# Sequence changes and predicted binding of a minibinder to a bacterial hydrolase

## Target site and starting design

An exposed tyrosine on a loop is the most distinctive residue of this site. Lysines and a glycine lie close by, and two loop arginines, a histidine and two phenylalanines complete a surface that is both greasy and rich in positive charge. The target is a hydrolase from bacteria. The binder is a 64-residue minibinder whose second and third helices supply the contacts described below.

Target sequence: MRHVPDTLAQDRALLLVVDVQEKFRPHIAGWDAMVAHVDALIKGCVALDVPIIVTEQYPKGLGHTIEELAEGLAGVEPVEKRAFSSLGAPEVVAQLDQFGRDQIIVCGIEAHVCVQQSVADILRGGREAHVALDAVASRTASSREVGVRRMRAAGMVPSGVELALFELMISADHPQFKTISGLVRDLPQFFS

Starting binder sequence: GYLSEEIIKELAKKAKNPYEFLIYLLDKYFELVEGDEDVTDEDEDEFTEEAMEMAFEDYDKLKQ

Co-folded model of the target and the binder:
Amino acid sequence: MRHVPDTLAQDRALLLVVDVQEKFRPHIAGWDAMVAHVDALIKGCVALDVPIIVTEQYPKGLGHTIEELAEGLAGVEPVEKRAFSSLGAPEVVAQLDQFGRDQIIVCGIEAHVCVQQSVADILRGGREAHVALDAVASRTASSREVGVRRMRAAGMVPSGVELALFELMISADHPQFKTISGLVRDLPQFFS
Amino acid sequence: GYLSEEIIKELAKKAKNPYEFLIYLLDKYFELVEGDEDVTDEDEDEFTEEAMEMAFEDYDKLKQ
């Protein structure tokens, strides 16, 4: 019997930001739009008291999380990893266990490598993976599409920045409704 | 530099995709330069740019 995926809830959700690092900037298709969406998602999660984990793949070589995200990530210490999956980093697993959240919102790069492998491990661990599809990217649009299709086949819940933030608020009566509406109003459009 | 053409090609054949190749190149390079005081931050940045070029532009050629 299939279930409708649970709606994201402020007390169940955690944001995982995967490898949005400076050296990838010239190599990622749709970089500016992806960064704008990741930034809004981070700021929305901050406003909604949803905890955030940030990973960095081999930052000695690939640089650190980009400065555009620094405001929203104030006070969040990035976790370094050499594994492609974020859950291959023991510190990420420890933080997930400590926060005790079972709805993981995922964004970042690359959709078909580190994001995809992180999602697979999230699902194997019994947690929901909600991927913000307007906030993931790869070197090419086709690689992104392959990653997204792979994650859907594994049972990932398709999501988006506005979608996720509005699920977290539930209604327009939410105290943060004006803040969240402002964040999503200014996002660049993804057109197919 | 620190990586011979033979090692680069071996890493390319081991990797399943250009992203894995990039990580293997960086991992090997930083292993070999560890503790070498003559290697500067500029040297490391230059290698990283070369590795990204190899991985994203030349991977298929190097893998052959």

Every structure and every outcome here is computed; no laboratory measurement of binding supports them. The starting design has no dependable modelled arrangement on the target, so its contacts cannot be assigned. Each mutant is compared with the template, meaning the best design so far.

## p.Pro18Glu

This replacement exchanges a rigid, uncharged proline in helix 2 for a negatively charged glutamate. What Pro18 touches is unknown, because the starting pose is unreliable.

The binder bearing p.Pro18Glu is predicted to outperform the template, and it becomes the new template. Glu18 now forms a salt bridge with target Arg139. The likely benefit is the pairing of opposite charges.

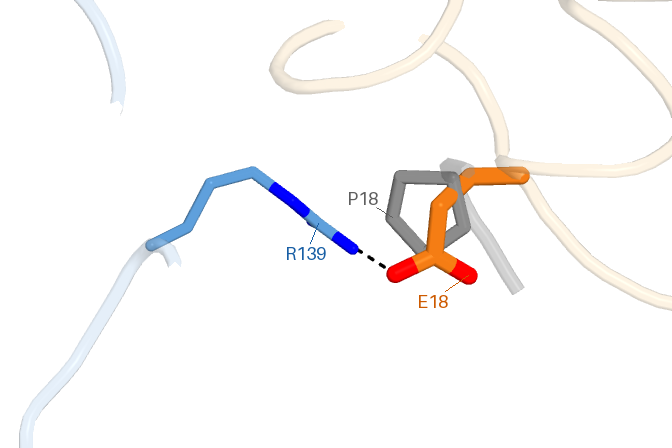
Close-up of p.Pro18Glu, with the old side chain in gray, the new one in orange and target Arg139 in blue. Dashes in these pictures mark polar contacts in a single prediction; the text goes by what most predictions agree on, which may be fewer bonds.

## p.Lys63Arg

Lys63 lies near the end of helix 3 and has no lasting contact with the target. The replacement keeps the positive charge on a bulkier side chain.

Predicted standing of p.Lys63Arg against the template: it underperforms it. The template stays as it was. Arg63 also makes no lasting contact, while binder Glu44 loses its salt bridge with target Lys60. That loss may contribute, though the contacts do not show how position 63 would cause it.

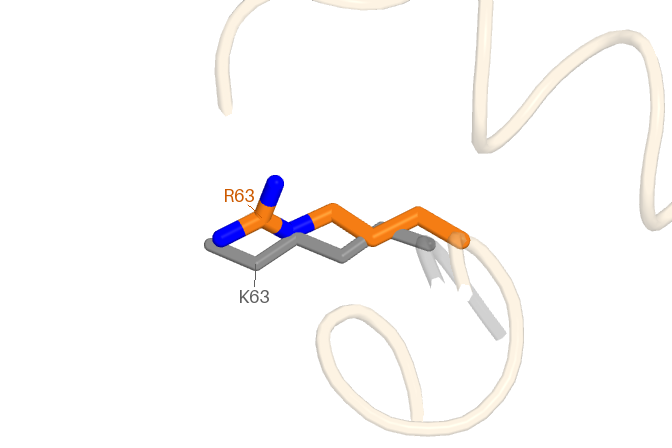
Close-up of p.Lys63Arg, where no target residue is near enough to be drawn.

## p.Glu20Asn + p.Phe30Met

Both positions are in helix 2. Glu20 makes only slight contact with target Phe84, and its replacement removes a charge. Phe30 lies against target Tyr58, Lys60 and Gly61, and its replacement is flexible and non-aromatic.

For mutant p.Glu20Asn + p.Phe30Met, target binding is predicted to be greatly diminished, and the template is retained. No reliable pose remains from which to read new contacts. Loss of the aromatic ring at position 30 is a plausible cause, but the pair does not separate the two effects.

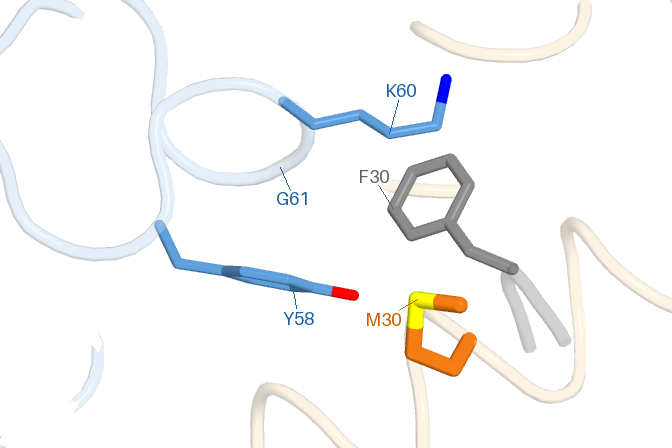
Close-up of p.Phe30Met laid onto the earlier design's pose, with target Tyr58, Lys60 and Gly61.

## p.Glu18Lys + p.Tyr19Lys + p.Glu20Asp + p.Thr48Phe

Glu18 holds the salt bridge with target Arg139. Tyr19 rests against Phe24, Phe84, Glu110 and Val113 of the target and hydrogen-bonds to Glu110. Glu20 grazes Phe84. In helix 3, Thr48 contacts Lys23 and hydrogen-bonds to the backbone of Gly61.

The p.Glu18Lys + p.Tyr19Lys + p.Glu20Asp + p.Thr48Phe variant is predicted to be a far weaker binder than the template, which is unchanged. Its interface cannot be modelled dependably. Lys18 would place positive charge near Arg139, a probable handicap, although the four replacements cannot be ranked.

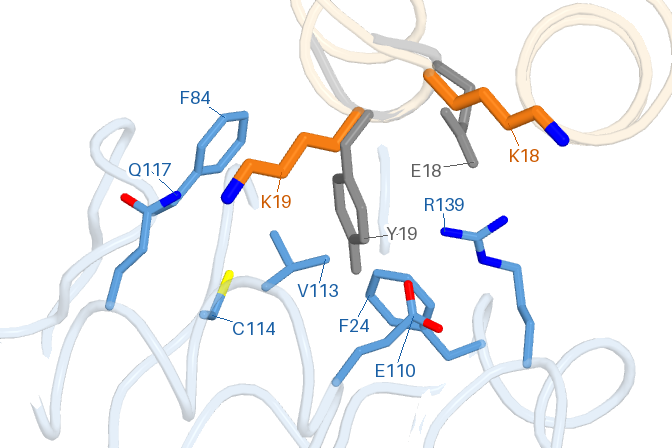
Close-up of p.Glu18Lys and p.Tyr19Lys laid onto the earlier design's pose, with target residues including Phe24, Phe84, Glu110 and Arg139.

## p.Tyr19His + p.Phe56Leu

Tyr19 has the contacts just described. Phe56, in helix 3, packs against target His27 and Arg139. One replacement installs a smaller, more polar ring; the other keeps a greasy side chain but removes the ring.

Placed in the template, p.Tyr19His + p.Phe56Leu is predicted to loosen binding to the target by a wide margin. The template carries on. The new contacts are unresolved. Reduced aromatic surface may explain the result, with the share of each position unknown.

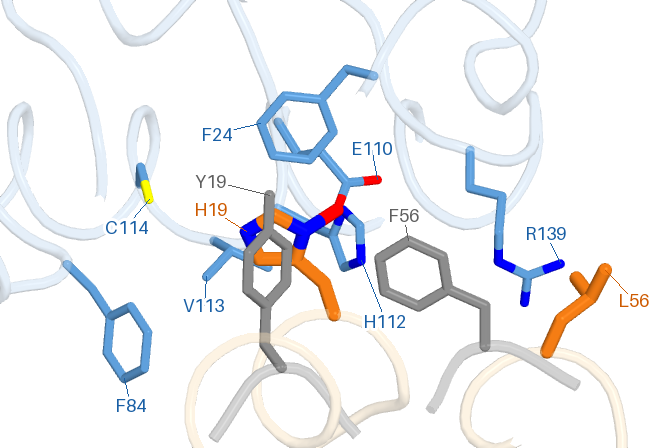
Close-up of p.Tyr19His and p.Phe56Leu, with target residues including Phe24, Glu110, Val113 and Arg139.

## p.Asp27Ile + p.Phe30Met

Asp27, in helix 2, forms a salt bridge with target Arg82, and its backbone hydrogen-bonds to Tyr58. Phe30 covers Tyr58, Lys60 and Gly61. Both replacements are uncharged and aliphatic in character.

The binder bearing p.Asp27Ile + p.Phe30Met is predicted to underperform the template heavily, so neither replacement is kept. No trustworthy contacts can be listed. Isoleucine cannot pair with the charge of Arg82, a likely part of the loss alongside the change at position 30.

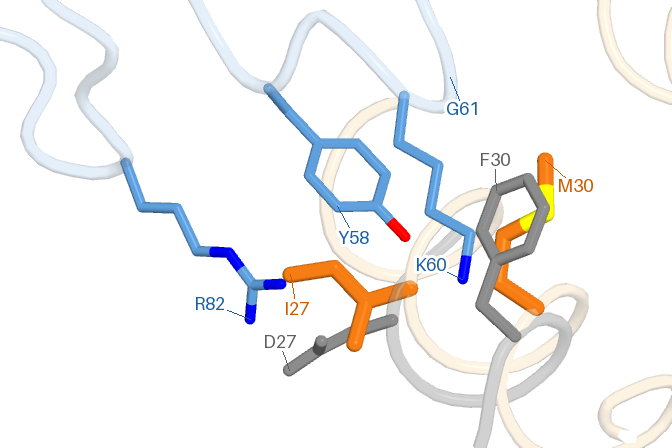
Close-up of p.Asp27Ile and p.Phe30Met, with target Tyr58, Lys60, Gly61 and Arg82.

## p.Glu49Leu + p.Phe56Leu

Glu49, in helix 3, has a marginal contact with target Lys23. Phe56 again covers His27 and Arg139. Leucine at both positions removes one charge and one ring.

Predicted standing of p.Glu49Leu + p.Phe56Leu against the template: it underperforms it by far. The template remains in place. The modelled complex gives no dependable contacts. Loss of negative charge near Lys23 and of the ring at position 56 are both possible causes.

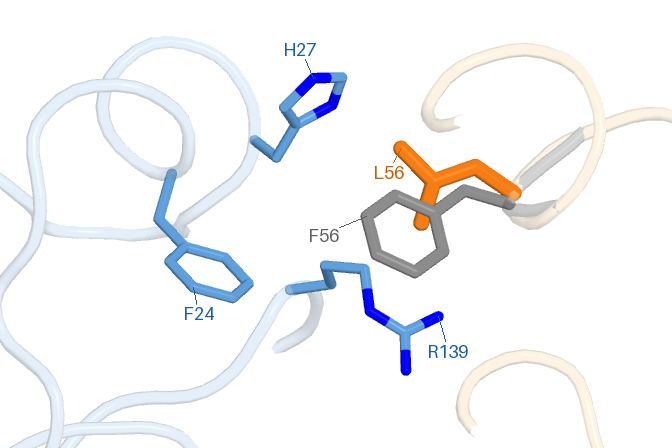
Close-up of p.Phe56Leu laid onto the earlier design's pose, with target Phe24, His27 and Arg139.

## p.Glu18Gln + p.Met52Ala

Glu18 pairs with target Arg139. Met52, in helix 3, touches Lys23, Phe24, His27 and Leu62. Glutamine is close in size to glutamate but neutral; alanine is much smaller than methionine.

For mutant p.Glu18Gln + p.Met52Ala, target binding is predicted to be severely diminished, and the template is kept. Its contacts cannot be read. Lost charge at 18 and lost greasy volume at 52 both fit the result, but they are not separated.

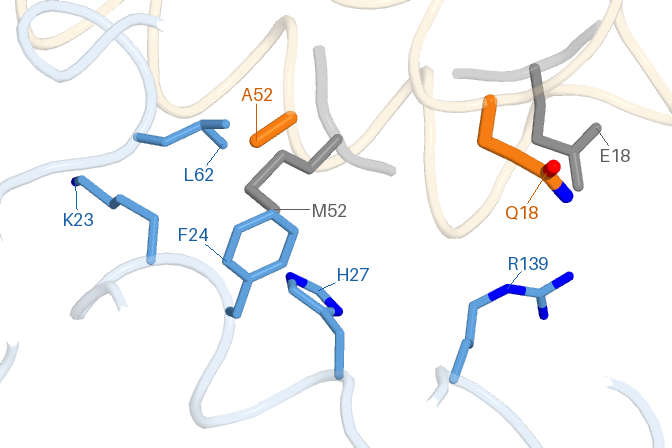
Close-up of p.Glu18Gln and p.Met52Ala, with target Lys23, Phe24, His27, Leu62 and Arg139.

## p.Lys13Arg + p.Ile23Phe + p.Glu49Asp + p.Met52Val

Lys13, in helix 1, has no lasting target contact. Ile23, in helix 2, packs against Tyr58. Glu49 barely reaches Lys23, and Met52 covers Lys23, Phe24, His27 and Leu62. The set adds a ring at 23, shortens the acid at 49 and trims position 52.

The p.Lys13Arg + p.Ile23Phe + p.Glu49Asp + p.Met52Val variant is predicted to be a far stronger binder than the template. All four replacements are carried forward. Phe23 spreads over target Gln57, Tyr58, Arg82 and Phe84. Asp49 gains a salt bridge with Lys23, and Thr48 a hydrogen bond to it. Val52 keeps only His27, and Phe30 no longer touches Gly61. The broader aromatic contact and new charge pairing probably outweigh these losses, though the set is not dissected.

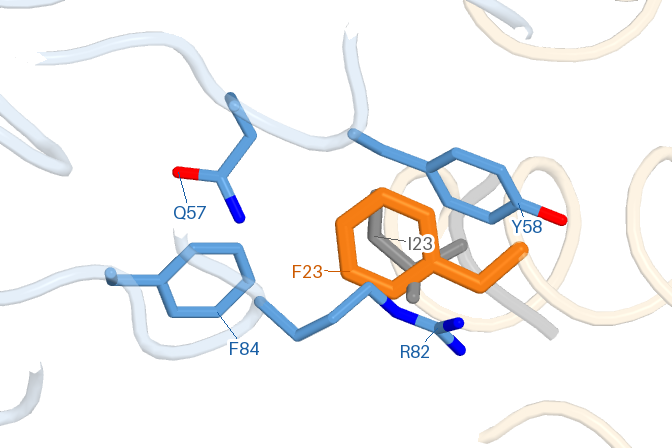
Close-up of p.Ile23Phe, with target Gln57, Tyr58, Arg82 and Phe84.

## p.Phe23Ile + p.Phe30Leu + p.Thr48Ser + p.Met54Leu

Phe23 has the four contacts just gained. Phe30 packs on target Lys60. Thr48 hydrogen-bonds to Lys23 and touches Gly61, while Met54 has no lasting contact. This set removes two rings and slims position 48.

Placed in the template, p.Phe23Ile + p.Phe30Leu + p.Thr48Ser + p.Met54Leu is predicted to loosen binding to the target drastically. The template is unchanged. No reliable interface is left to inspect. Losing two aromatic side chains is the simplest explanation, but not an isolated one.

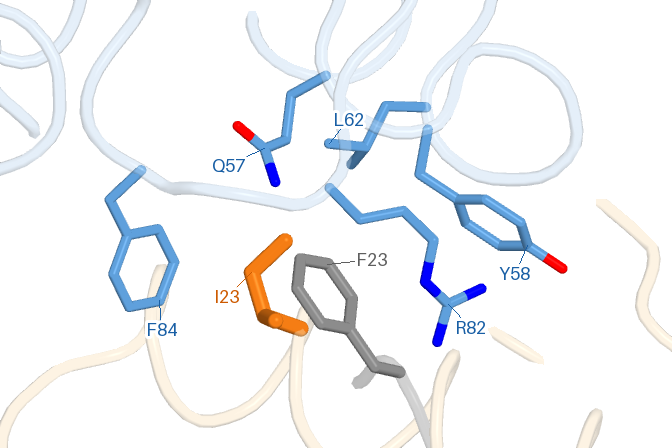
Close-up of p.Phe23Ile, with target Gln57, Tyr58, Leu62, Arg82 and Phe84.

## p.Asp27Val

Asp27 now packs against target Tyr58, hydrogen-bonds to it through both side chain and backbone, and keeps its salt bridge with Arg82. Valine is a small, uncharged, greasy replacement.

The binder bearing p.Asp27Val is predicted to underperform the template by a large margin, and Asp27 is retained. The contacts at Val27 cannot be assigned. As a lone replacement, it ties the loss to this position. Valine can neither pair with Arg82 nor offer a side-chain hydrogen bond to Tyr58.

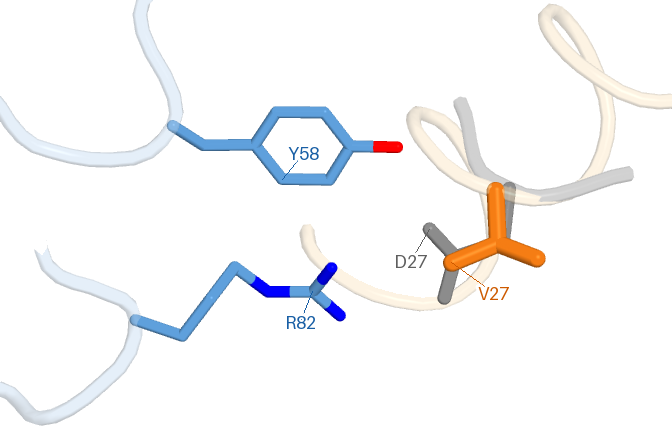
Close-up of p.Asp27Val laid onto the earlier design's pose, with target Tyr58 and Arg82.

## p.Leu22Phe + p.Asp45Ser + p.Glu53Val + p.Phe56Met

Leu22, in helix 2, packs on target Leu62. In helix 3, Asp45 forms a salt bridge and a backbone hydrogen bond with Lys23, Glu53 grazes His27, and Phe56 covers Phe24, His27 and Arg139.

Predicted standing of p.Leu22Phe + p.Asp45Ser + p.Glu53Val + p.Phe56Met against the template: it underperforms it very clearly. The template holds. No dependable contacts replace the old ones. Neutral Ser45 cannot maintain the charge pairing with Lys23, one likely factor among four changes.

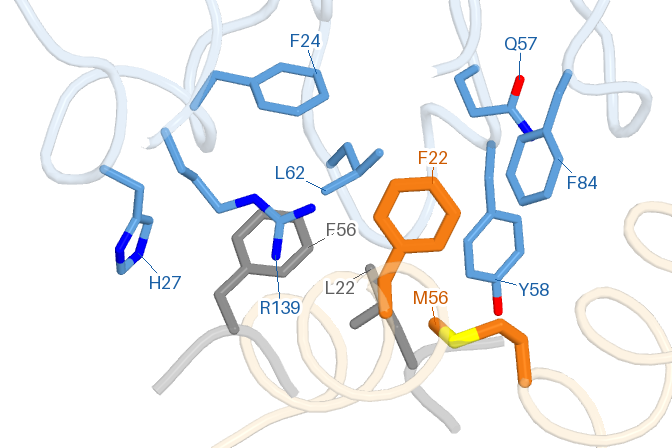
Close-up of p.Leu22Phe and p.Phe56Met, with target residues including Phe24, His27, Leu62 and Arg139.

## p.Asp27Val + p.Glu53Asn

Asp27 has its salt bridge with target Arg82 and its contacts with Tyr58. Glu53 only brushes His27. Here valine at 27 is joined by a neutral, polar asparagine at 53.

For mutant p.Asp27Val + p.Glu53Asn, target binding is predicted to be diminished, less severely than with p.Asp27Val alone. The template is kept. Val27 makes only faint contact with Tyr58, while Asn53 packs on His27. Phe23 loses Gln57 and Phe84. The missing charge at 27 again fits the loss; the contacts do not settle why the pair fares less badly.

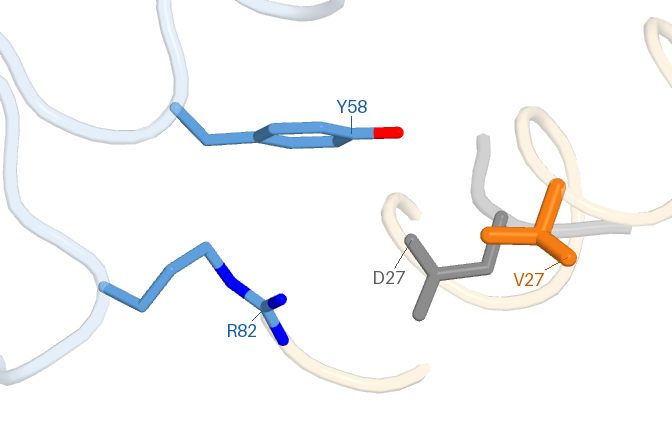
Close-up of p.Asp27Val, with target Tyr58 and Arg82.

## p.Glu18Asn + p.Tyr19Phe + p.Phe30Tyr + p.Val52Arg

Glu18 packs on and pairs with target Arg139. Tyr19 covers Phe24, Phe84 and Val113 and hydrogen-bonds to Glu110. Phe30 lies on Lys60, and Val52 on His27. The set removes one hydroxyl, adds another, and turns position 52 positive.

The p.Glu18Asn + p.Tyr19Phe + p.Phe30Tyr + p.Val52Arg variant is predicted to be a much weaker binder than the template, which is retained. Its modelled contacts are not dependable. Phenylalanine cannot make tyrosine's hydrogen bond to Glu110, one possible contributor among several.

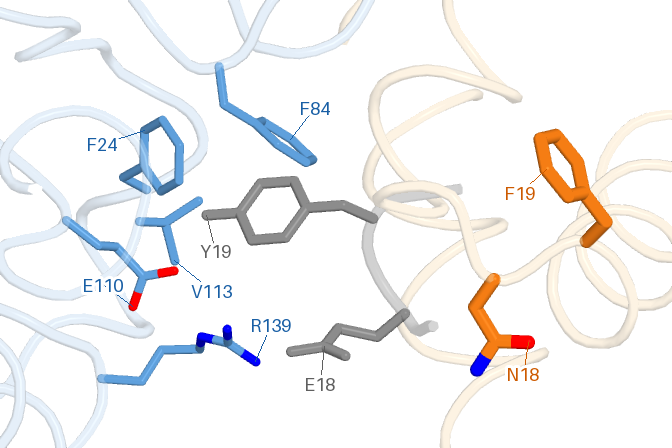
Close-up of p.Glu18Asn and p.Tyr19Phe laid onto the earlier design's pose, with target Phe24, Phe84, Glu110, Val113 and Arg139.

## p.Lys14Glu + p.Glu53Lys

Lys14, in helix 1, has no lasting target contact, and Glu53 barely meets His27. The two replacements reverse the charge at each position, leaving the binder's net charge essentially unchanged.

Placed in the template, p.Lys14Glu + p.Glu53Lys is predicted to tighten binding to the target. Both replacements enter the template. Glu14 still makes no lasting contact, and Lys53 touches His27 as lightly as before. Binder Glu57 even loses a hydrogen bond to His27. The contacts therefore do not explain the gain.

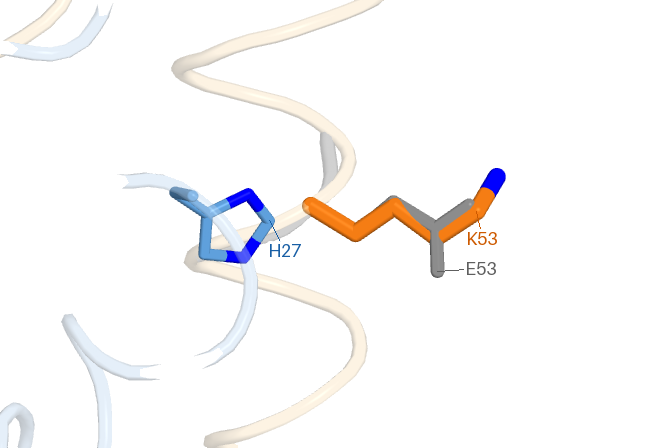
Close-up of p.Glu53Lys, with target His27.

## p.Phe56Ile

Phe56 packs against target Phe24, His27 and Arg139. Isoleucine stays greasy but is smaller and has no ring.

The binder bearing p.Phe56Ile is predicted to underperform the template greatly, and Phe56 stays. The new contacts cannot be resolved. With no other replacement present, the loss belongs to this position, and the missing aromatic surface is the likely reason.

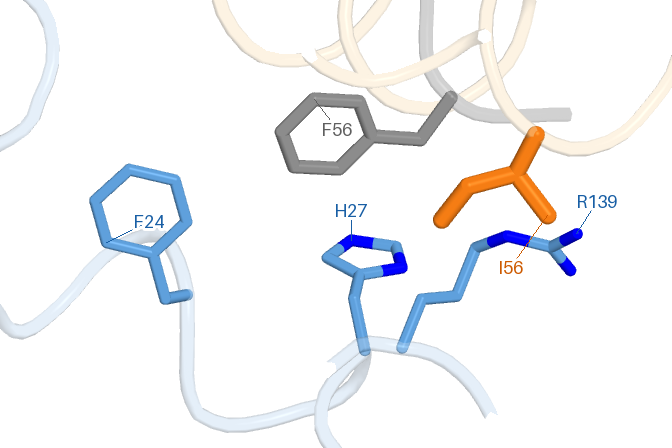
Close-up of p.Phe56Ile, with target Phe24, His27 and Arg139.

## p.Glu18Trp

Glu18 combines packing on target Arg139 with a salt bridge to it. Tryptophan offers a large aromatic surface without a charge.

Predicted standing of p.Glu18Trp against the template: it underperforms it by far. Glu18 is therefore retained. Trp18 still packs on Arg139, but the salt bridge is gone. Contact alone appears unable to replace the charge pairing.

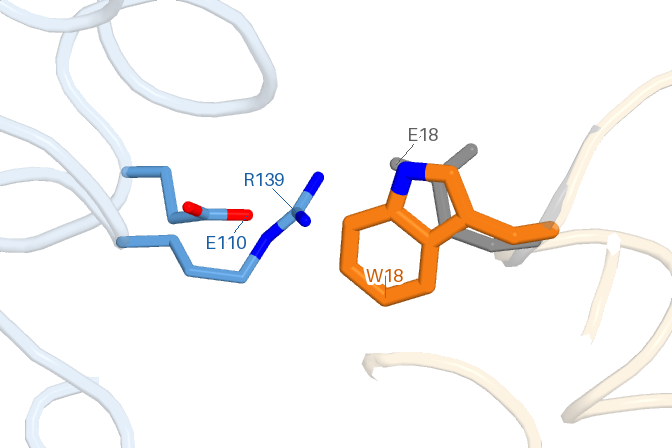
Close-up of p.Glu18Trp, with target Glu110 and Arg139.

## p.Phe23Tyr + p.Phe56Leu

Phe23 packs on target Gln57, Tyr58 and Phe84. Phe56 covers Phe24, His27 and Arg139. One replacement adds a hydroxyl to a ring; the other removes a ring.

For mutant p.Phe23Tyr + p.Phe56Leu, target binding is predicted to be strongly diminished, and neither replacement is kept. Tyr23 gains hydrogen bonds to Gln57 and the backbone of Arg82 but loses Phe84. Leu56 retains all three packing partners. Asp27 loses its backbone hydrogen bond to Tyr58, and Asp45 its own to Lys23. These losses may matter, but the contacts do not fully explain so large a drop.

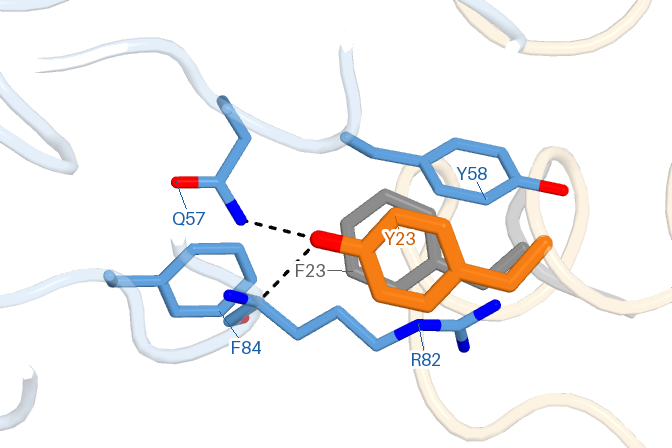
Close-up of p.Phe23Tyr, with target Gln57, Tyr58, Arg82 and Phe84.

## Overall best design

The best design by prediction is the template that took up p.Lys14Glu + p.Glu53Lys. It also carries p.Pro18Glu, p.Lys13Arg, p.Ile23Phe, p.Glu49Asp and p.Met52Val, and is predicted to be far better than the start.

Final binder sequence: GYLSEEIIKELAREAKNEYEFLFYLLDKYFELVEGDEDVTDEDEDEFTDEAVKMAFEDYDKLKQ

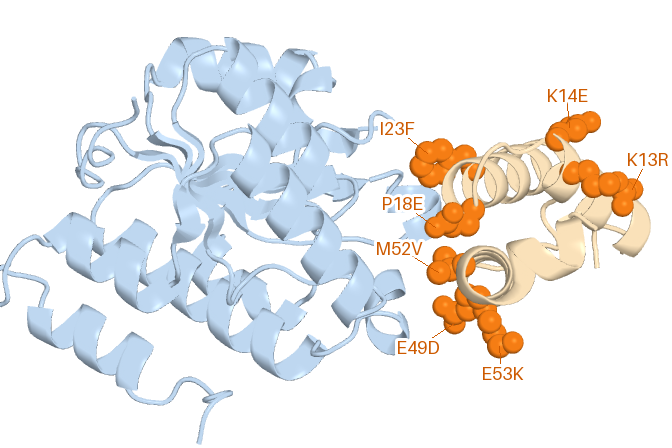
The whole final complex, with the target in pale blue, the binder in pale orange and side chains that differ from the start as orange spheres.

## What this target wants from a binder

The predictions favor acids facing the target's positive residues. Position 18 wants glutamate for Arg139: a lone tryptophan fails there, and the sets containing lysine, glutamine or asparagine also do badly. Position 27 wants aspartate for Arg82 and Tyr58, as valine alone shows. Aspartates at 45 and 49 suit Lys23, though they are tested only within sets.

They also favor aromatic side chains between these charges. Phenylalanine at 56 has the firmest support, since isoleucine alone is costly and every set with leucine or methionine there fares poorly. Phenylalanine at 23, tyrosine at 19 and phenylalanine at 30 are favored more tentatively, because their replacements always come in company. Leu22 and Val52 add greasy contact with Leu62, and Val52 also meets His27. Thr48 supplies a hydrogen bond to Lys23.

The choices to avoid are neutral or positive residues at 18, greasy ones at 27 and non-aromatic ones at 56. Positions with little or no contact still deserve care: arginine at 63 is predicted to hurt, while the charge swap at 14 and 53 is predicted to help, and the visible contacts fully explain neither.